# Tuning an antibody against YhjP

The target, the HTH marR-type domain of Bacillus subtilis YhjP: MKLIEHYVALVKTGCAEYGQMNEMTLTEIADCLFCTERNAKLILHKLENSNWIIRESGAGRGRKSKIAFLRRPEELLLQTAKEYTMSGKLKKAKELLQQYQSAFPGLQNEYNMWLSEVFG

The starting antibody Fv: VH: EVQLVQSGAEVKKPGESLKISCKGSGYTFTNSFIAWVRQMPGKGLEWMGMIFPVISFIRYSPSFQGQVTISADKSITTAYLQWSSLKASDTAMYYCARIDVDGSGGFDYWGQGTLVTVSS VL: DIVMTQTPLSSPVTLGQPASISCRSSQSLLASDGYNRLSWLQQRPGQPPRLLIYKASNRFSGVPDRFSGSGAGTDFTLKISRVEAEDVGVYYCMQDIGGLATFGGGTKVEIK

The two are predicted to dock like this:
């Protein structure tokens, strides 16, 4: 949940656009996430480690990195809700879908369709 | 019906240039990489690098950096692998494979292979 | 560079009996999203590779349920519960953590 919230925050704000190469400094990322530059660096490493982003880091402070956001946020959210459900964490799945219902209105319907296909 | 169709077998002499192709169909490029993989005669698989065609993002294996050029024509979903000066040691089967970053994340569909023979 | 080590190099098996293939990585393949970024590929004689298992334990579409993957971190196993003649070939593990890929050396499965 924590990693996906950071990802969605980056993609849903004015900081970054899904499906294109974004040029951002570490400071801009930290400001977007409302965190320290050290925490932003750790978050970017986790996103890259999970193949949710690709990047070419800029050298030194203040230099822009080229970052592509590889996952559609609605598909990643749906995948996370499915994983919670299959591991028996139904409360977490419900909370996640409710949290993002207004940003992604079709998400609940996609989840319900999937439930019907699996548990029918 | 995802398909990757590669260009035909090549017989070349050392020092000649070569460009081979991999055309994808039955899917969109928006979240897919095309990887190139070498298999020398009687040997295993070697990852050469990959391209994200929509933004022309390229990453090479360290072993192949500077040895080949990976490119794509994003308008026709075609990736290319290219040598400026072939060596006899380039004799191998070359595969392309798709990486679907929203799905499996593995090399889920493979081309039929292009046999390159370089002999003096 | 993450090194992938497969054992055995060759696995002769009687038809209908199980086969087990091990893959060990030099570093953990557990990504921050909670998935182990380990895949299993099959290459039948004269054919391109095909995906069998992704994210350590998920069967790819169209793969028979006699194939299963298990393991986490640095140690992974591919099992074939009952080997059939069509299962002859070379099996590769592959990792792709952090957008860089490496393959294991391969394990040949053959009928004895």
């Amino acid at each position: 949940m924590k990693l996906i919230e950071h990802y969605v925050a980056l993609v849903k704000t004015g900081c970054a656009e899904y499906g294109q190469m974004n040029e951002m400094t570490l400071t801009e990322i930290a400001d977007c996430l409302f965190c320290t530059e050290r925490n932003a660096k750790l978050i970017l490493h986790k996103l890259e480690n999970s193949n949710w982003i690709i990047r070419e880091s800029g050298a030194g402070r203040g230099r822009k990195s080229k970052i592509a956001f590889l996952r559609r946020p609605e598909e990643l959210l749906l995948q996370t809700a499915k994983e919670y459900t299959m591991s028996g964490k139904l409360k977490k799945a419900k909370e996640l879908l409710q949290q993002y219902q207004s940003a992604f209105p079709g998400l609940q319907n996609e989840y319900n369709m999937w439930l019907s296909e699996v548990f029918g | 019906e995802v398909q990757l169709v590669q260009s035909g077998a090549e017989v070349k002499k050392p020092g000649e240039s070569l460009k081979i192709s991999c055309k994808g169909s039955g899917y969109t490029f928006t979240n897919s990489f095309i990887a190139w993989v070498r298999q020398m005669p009687g040997k295993g698989l070697e990852w050469m690098g990959m391209i994200f065609p929509v933004i022309s993002f390229i990453r090479y294996s360290p072993s192949f950096q500077g040895q080949v050029t990976i490119s794509a024509d994003k308008s026709i979903t075609t990736a290319y692998l290219q040598w400026s000066s072939l060596k006899a040691s380039d004799t191998a089967m070359y595969y392309c494979a798709r990486i679907d970053v929203d799905g499996s994340g593995g090399f889920d569909y493979w081309g039929q292979g292009t046999l390159v023979t370089v002999s003096s | 560079d993450i090194v992938m080590t497969q054992t055995p190099l060759s696995s002769p098996v009687t038809l209908g009996q199980p086969a087990s293939i091990s893959c060990r990585s030099s570093q953990s393949l557990l990504a921050s999203d909670g998935y182990n970024r380990l895949s299993w590929l099959q290459q039948r004689p004269g054919q391109p590779p095909r995906l069998l298992i992704y994210k350590a334990s998920n069967r790819f579409s169209g793969v028979p349920d006699r194939f299963s993957g298990s393991g986490a971190g640095t140690d992974f196993t591919l099992k074939i519960s009952r080997v059939e003649a069509e299962d002859v070939g070379v099996y590769y593990c592959m990792q792709d953590i952090g957008g860089l890929a490496t393959f294991g050396g391969g394990t040949k499965v053959e009928i004895k």

Antibody residues carry H: (heavy chain) or L: (light chain), target residues have no prefix, and each chain is numbered sequentially. All structures and binding changes are computational predictions, not observations.

The heavy chain covers the target's hydrophobic M21, I54 and L70 and reaches the charged R71 and E75. The light chain meets a polar stretch around N49, S50 and N51. Each step modifies the parent sequence, meaning the best design so far.

## 1. H:R59->Y

Problem: Is H:R59->Y expected to keep, gain or lose binding?

Solution: It is expected to lose a great deal. In CDR-H2, H:R59 only grazes E48 and R55, yet with tyrosine the antibody cannot be placed reliably. Such faint contacts do not explain the loss.

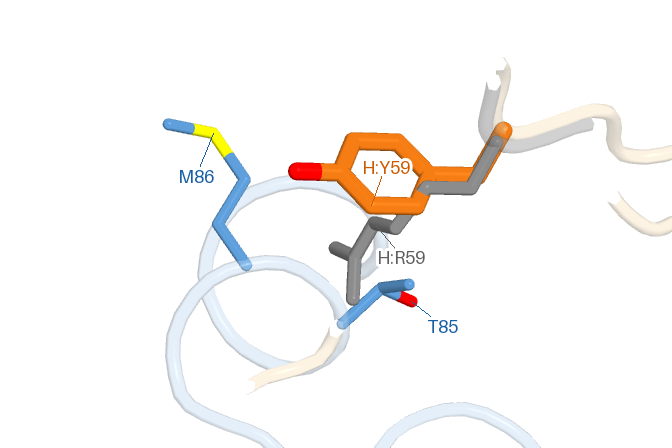
H:R59->Y near T85 and M86, with the old binder overlaid on the new pose, the old side chain gray, the new orange and target residues blue. Only one of the repeated predictions is pictured each time, with dashes for its possible hydrogen bonds; only those that persist from model to model count as bonds in the text.

## 2. L:S32->Q

Problem: Does L:S32->Q hurt binding?

Solution: Yes, predicted binding falls sharply. This CDR-L1 serine rests against K46, and its backbone hydrogen-bonds to N49 and S50. Glutamine preserves those contacts but replaces a side-chain hydrogen bond to N49 with packing, while H:F57 loses M21. The short hydroxyl probably fits this spot better.

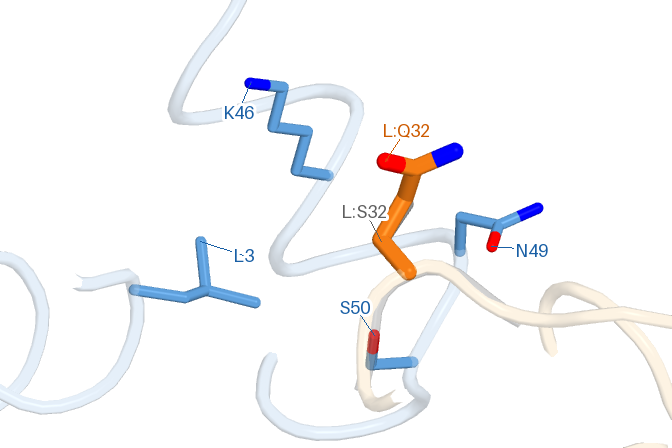
L:S32->Q with K46, N49 and S50.

## 3. H:F57->Y

Problem: What's the binding verdict on H:F57->Y?

Solution: Unfavorable: weaker predicted binding. The CDR-H2 phenylalanine lies against M21, I54 and E56, whereas tyrosine retains only I54. Although H:V54 picks up G19, the added hydroxyl seems ill suited to this largely nonpolar patch.

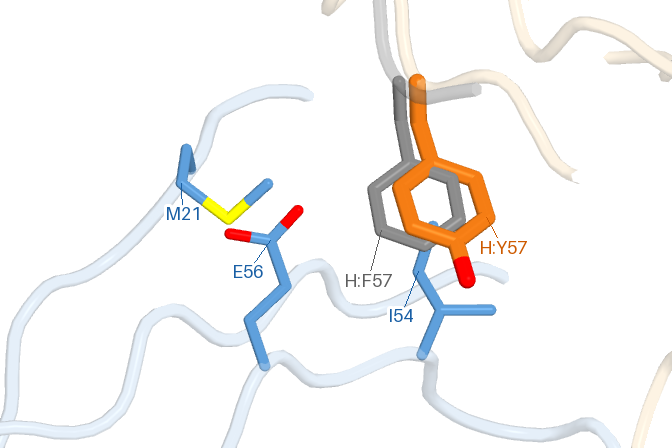
H:F57->Y with M21, I54 and E56.

## 4. L:G98->L

Problem: Should we expect L:G98->L to keep, gain or lose binding?

Solution: It is predicted to lose binding. Leucine keeps this CDR-L3 position's backbone hydrogen bond to N51 and adds packing there. Despite gains elsewhere, L:G99 loses its own bond to N51, L:R37 stops packing against N51, and L:D33 against W52. The branched side chain may disturb its neighbors.

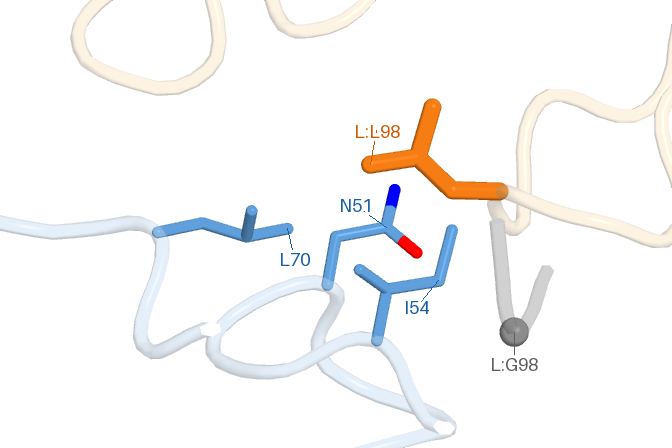
L:G98->L with N51, I54 and L70, old binder overlaid on the new pose.

## 5. H:N31->G

Problem: Does H:N31->G weaken binding?

Solution: No, computed binding is essentially unchanged. The CDR-H1 asparagine merely brushes Y18 and R72, and glycine makes no lasting contact, so there is apparently little to lose. The parent sequence stays.

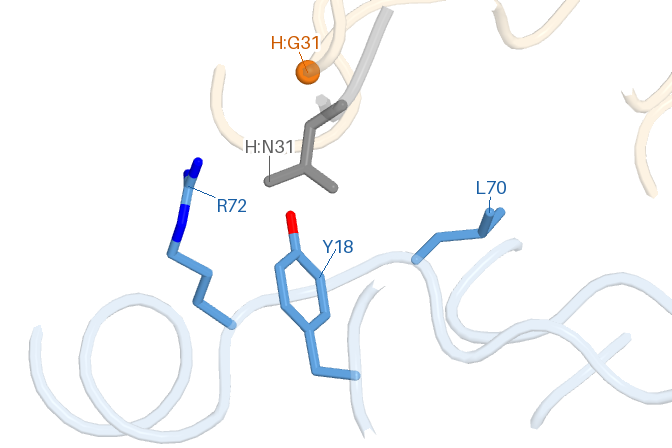
H:N31->G with Y18, L70 and R72.

## 6. L:R37->Q

Problem: What's the verdict on L:R37->Q?

Solution: Indifferent: no real predicted change. In CDR-L1, arginine leans on N51, while glutamine only skims S50 and N51. New hydrogen bonds from H:T30 to R72 and from H:N31 to the L70 backbone may compensate. The starting design remains the parent sequence.

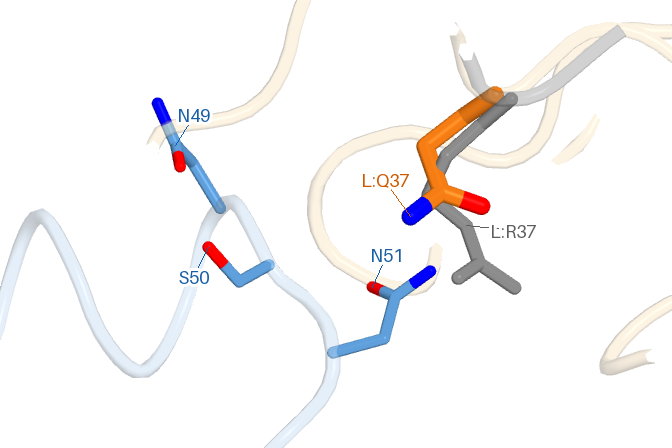
L:R37->Q with N49, S50 and N51.

## 7. H:V101->P

Problem: Is H:V101->P likely to keep, gain or lose binding?

Solution: It is predicted to gain, and joins the parent sequence. Both residues pack against L70 and make a backbone hydrogen bond to R71, so the local contacts do not explain the improvement. Elsewhere, H:V54 reaches G19. Proline restricts backbone motion and may hold CDR-H3 in a suitable shape.

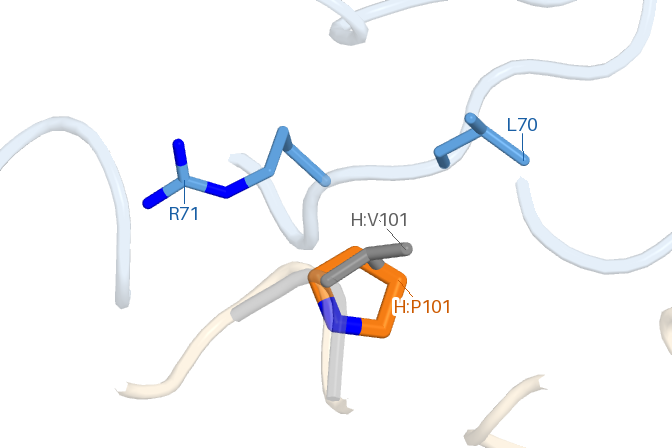
H:V101->P with L70 and R71.

## 8. L:R37->L

Problem: Does L:R37->L hurt binding?

Solution: No, modelled binding is about the same, and arginine stays. Packing against N51 fades to glancing contact with N49 and N51. H:I55 gains G19, while other contacts lapse, including the H:D102 salt bridge to R72. With glutamine also tolerated, this arginine appears dispensable.

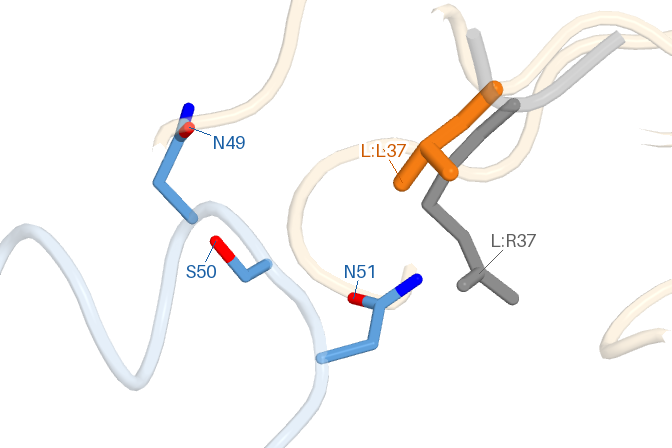
L:R37->L with N49, S50 and N51.

## 9. L:S32->M and L:I97->H

Problem: What's the verdict on L:S32->M together with L:I97->H?

Solution: Very unfavorable: much weaker predicted binding, with no dependable pose. Methionine removes the hydroxyl that bonds to N49, while histidine replaces a CDR-L3 residue in marginal contact with N49 and N51. Step 2 makes losing serine a suspect, but neither substitution is isolated.

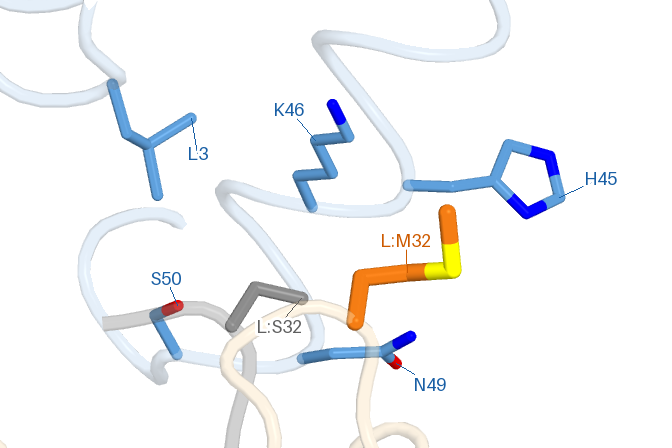
L:S32->M with K46, N49 and S50.

## 10. L:G98->N

Problem: Is L:G98->N expected to keep, gain or lose binding?

Solution: It is expected to keep it, and glycine stays. Asparagine preserves the backbone bond to N51 and adds a hydrogen bond to N49, while heavy-chain contacts shift. Unlike leucine, it spares the bond from L:G99 to N51, perhaps explaining the tolerance.

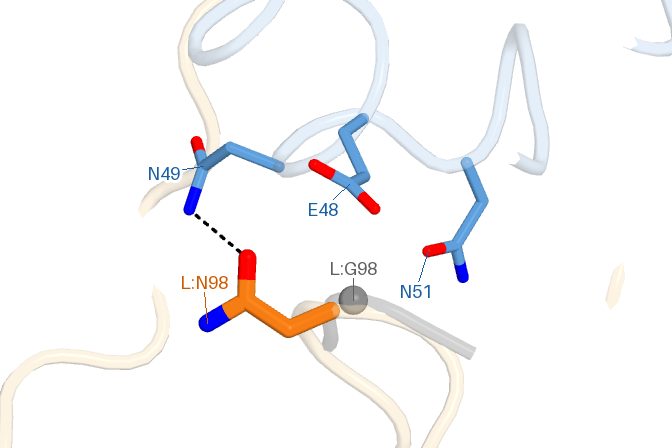
L:G98->N with E48, N49 and N51.

## 11. H:V54->L and H:I55->V

Problem: Does pairing H:V54->L with H:I55->V hurt binding?

Solution: No, it is predicted to help, and both enter the parent sequence. In CDR-H2, the longer H:L54 reaches Y18 as well as G19, while the smaller H:V55 still covers Q20 and M21. Broader packing along this target loop is a plausible reason, though credit belongs to the pair.

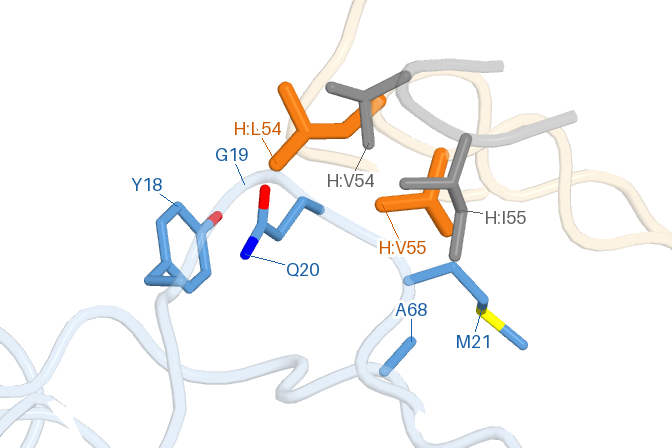
H:V54->L and H:I55->V with Y18, G19, Q20 and M21.

## 12. L:R37->N and L:G98->L

Problem: What's the verdict on L:R37->N plus L:G98->L?

Solution: Unfavorable: weaker computed binding. Asparagine scarcely reaches N51, where arginine packs. Leucine keeps the backbone bond and adds packing against N51 and L70, but L:G99 again loses its bond to N51. This echoes step 4, although asparagine may contribute.

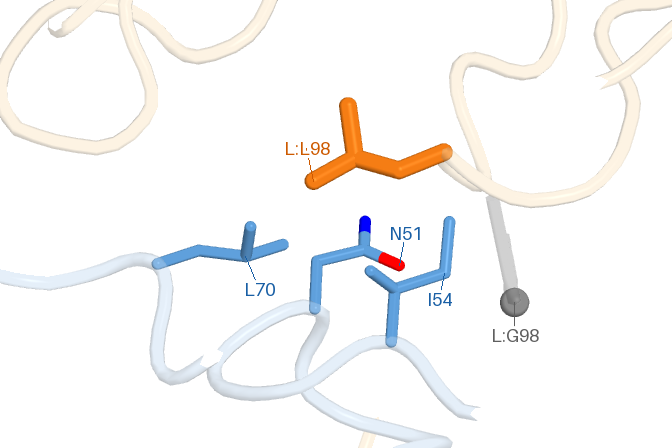
L:G98->L with N51, I54 and L70, old binder overlaid on the new pose.

## 13. H:R59->Y and L:A31->Y

Problem: Should H:R59->Y with L:A31->Y keep, gain or lose binding?

Solution: A large loss is predicted, and no trustworthy pose emerges. In the parent sequence, H:R59 now hydrogen-bonds to the R55 backbone, and L:A31 in CDR-L1 nestles against N49 and S50. H:R59->Y alone is damaging in step 1, so the other tyrosine's effect remains unknown.

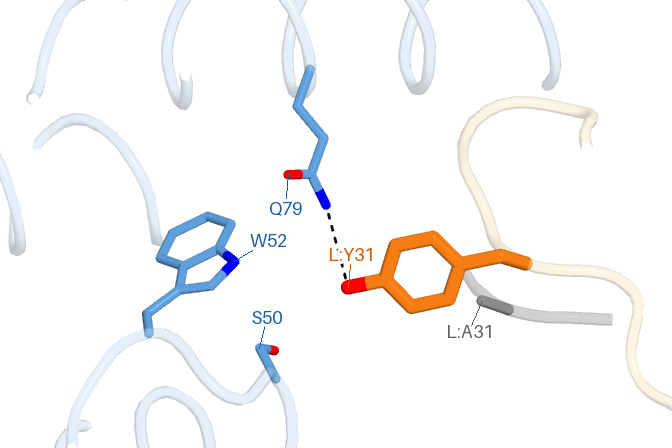
L:A31->Y with S50, W52 and Q79, old binder overlaid on the new pose.

## 14. H:F33->H

Problem: Does H:F33->H hurt binding?

Solution: No, predicted binding hardly moves, and phenylalanine stays. The smaller, more polar ring in CDR-H1 keeps L70 but gives up I54. New packing elsewhere, including H:F52 against A68, may offset that loss.

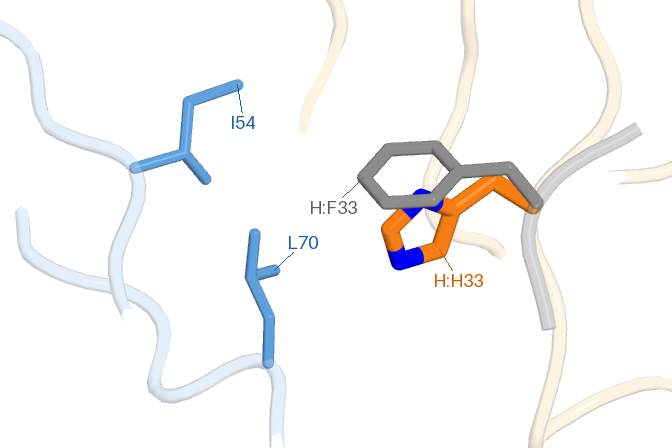
H:F33->H with I54 and L70.

## 15. H:F52->S and H:V55->I

Problem: What's the verdict on H:F52->S combined with H:V55->I?

Solution: Unfavorable: weaker modelled binding. In CDR-H2, serine loses the ring's contact with L70 and finds no steady replacement. The restored isoleucine touches G19, Q20 and A68 instead of Q20 and M21. Uncovering L70 could be costly, but the two effects cannot be separated.

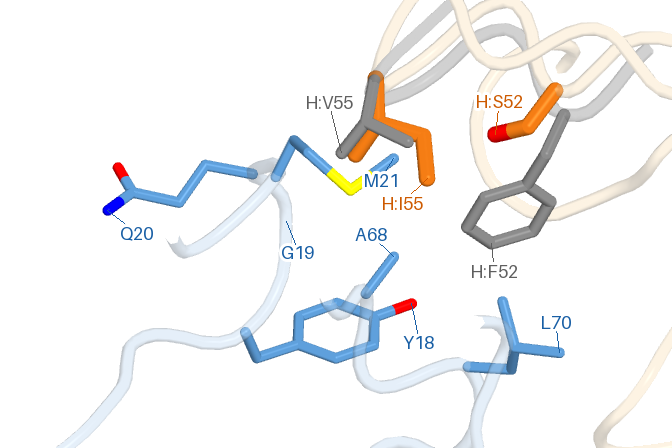
H:F52->S and H:V55->I with G19, Q20, M21, A68 and L70.

## 16. L:S32->E

Problem: Is L:S32->E likely to keep, gain or lose binding?

Solution: It is predicted to lose binding. Glutamate packs against the target's L3 and K46 without forming a salt bridge. The backbone bond to S50 survives, but hydrogen bonding to N49 disappears, as does the bond from L:D33 to W52. Again, a longer side chain seems to upset this polar network.

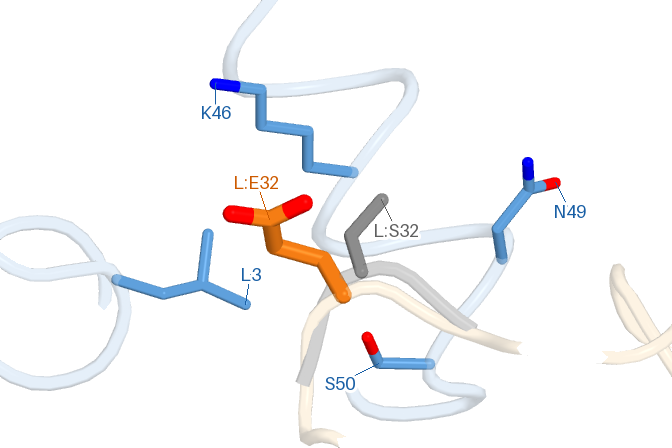
L:S32->E with target residues L3, K46, N49 and S50.

## 17. H:D102->E

Problem: Does H:D102->E hurt binding?

Solution: No, it improves predicted binding and is kept. The CDR-H3 aspartate forms salt bridges with R71 and R72. Glutamate gives up the R71 bridge, retains the bridge to R72 and the hydrogen bond to its backbone, and extends packing from R71 to R72 and E75. Its extra reach may outweigh repulsion from the nearby E75.

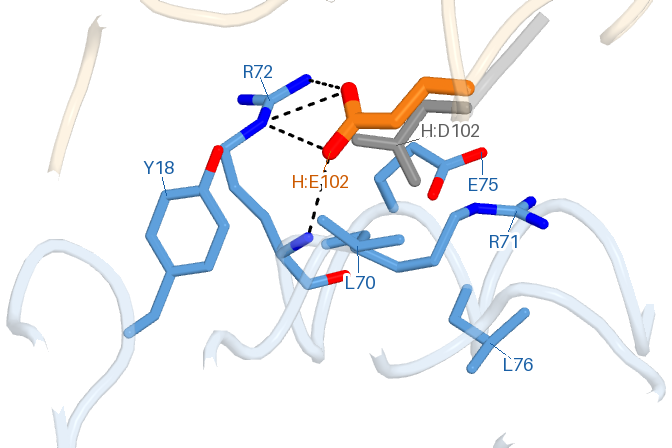
H:D102->E with R71, R72 and E75.

## What this target wants

The best design carries H:V54->L, H:I55->V, H:V101->P and H:D102->E. Its interface is confidently modelled, and its predicted binding is far better than the starting antibody's.

Its sequence: VH: EVQLVQSGAEVKKPGESLKISCKGSGYTFTNSFIAWVRQMPGKGLEWMGMIFPLVSFIRYSPSFQGQVTISADKSITTAYLQWSSLKASDTAMYYCARIDPEGSGGFDYWGQGTLVTVSS VL: DIVMTQTPLSSPVTLGQPASISCRSSQSLLASDGYNRLSWLQQRPGQPPRLLIYKASNRFSGVPDRFSGSGAGTDFTLKISRVEAEDVGVYYCMQDIGGLATFGGGTKVEIK

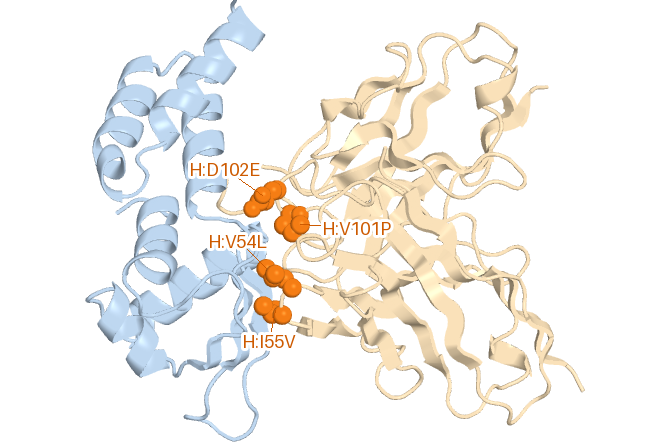
The final complex, with the target pale blue, the binder pale orange and the substituted side chains as orange spheres.

On the heavy chain, the predictions favor nonpolar cover for M21, I54 and L70, supplied by H:F57, H:F52 and H:F33, the last of which tolerates histidine. They prefer H:L54 paired with H:V55 along Y18 to M21, proline at H:101 against L70, and glutamate at H:102 beside R72. Tyrosine is disfavored at H:57 and strongly so at H:59, where arginine bonds to the R55 backbone.

On the light chain, they favor preserving hydrogen bonds: a small serine at L:32 for N49 and S50, and the CDR-L3 backbone around N51. L:37 is permissive, and L:98 accepts glycine or asparagine. Long side chains at L:32 and leucine at L:98 are best avoided, since their predicted binding is weaker even when they add packing.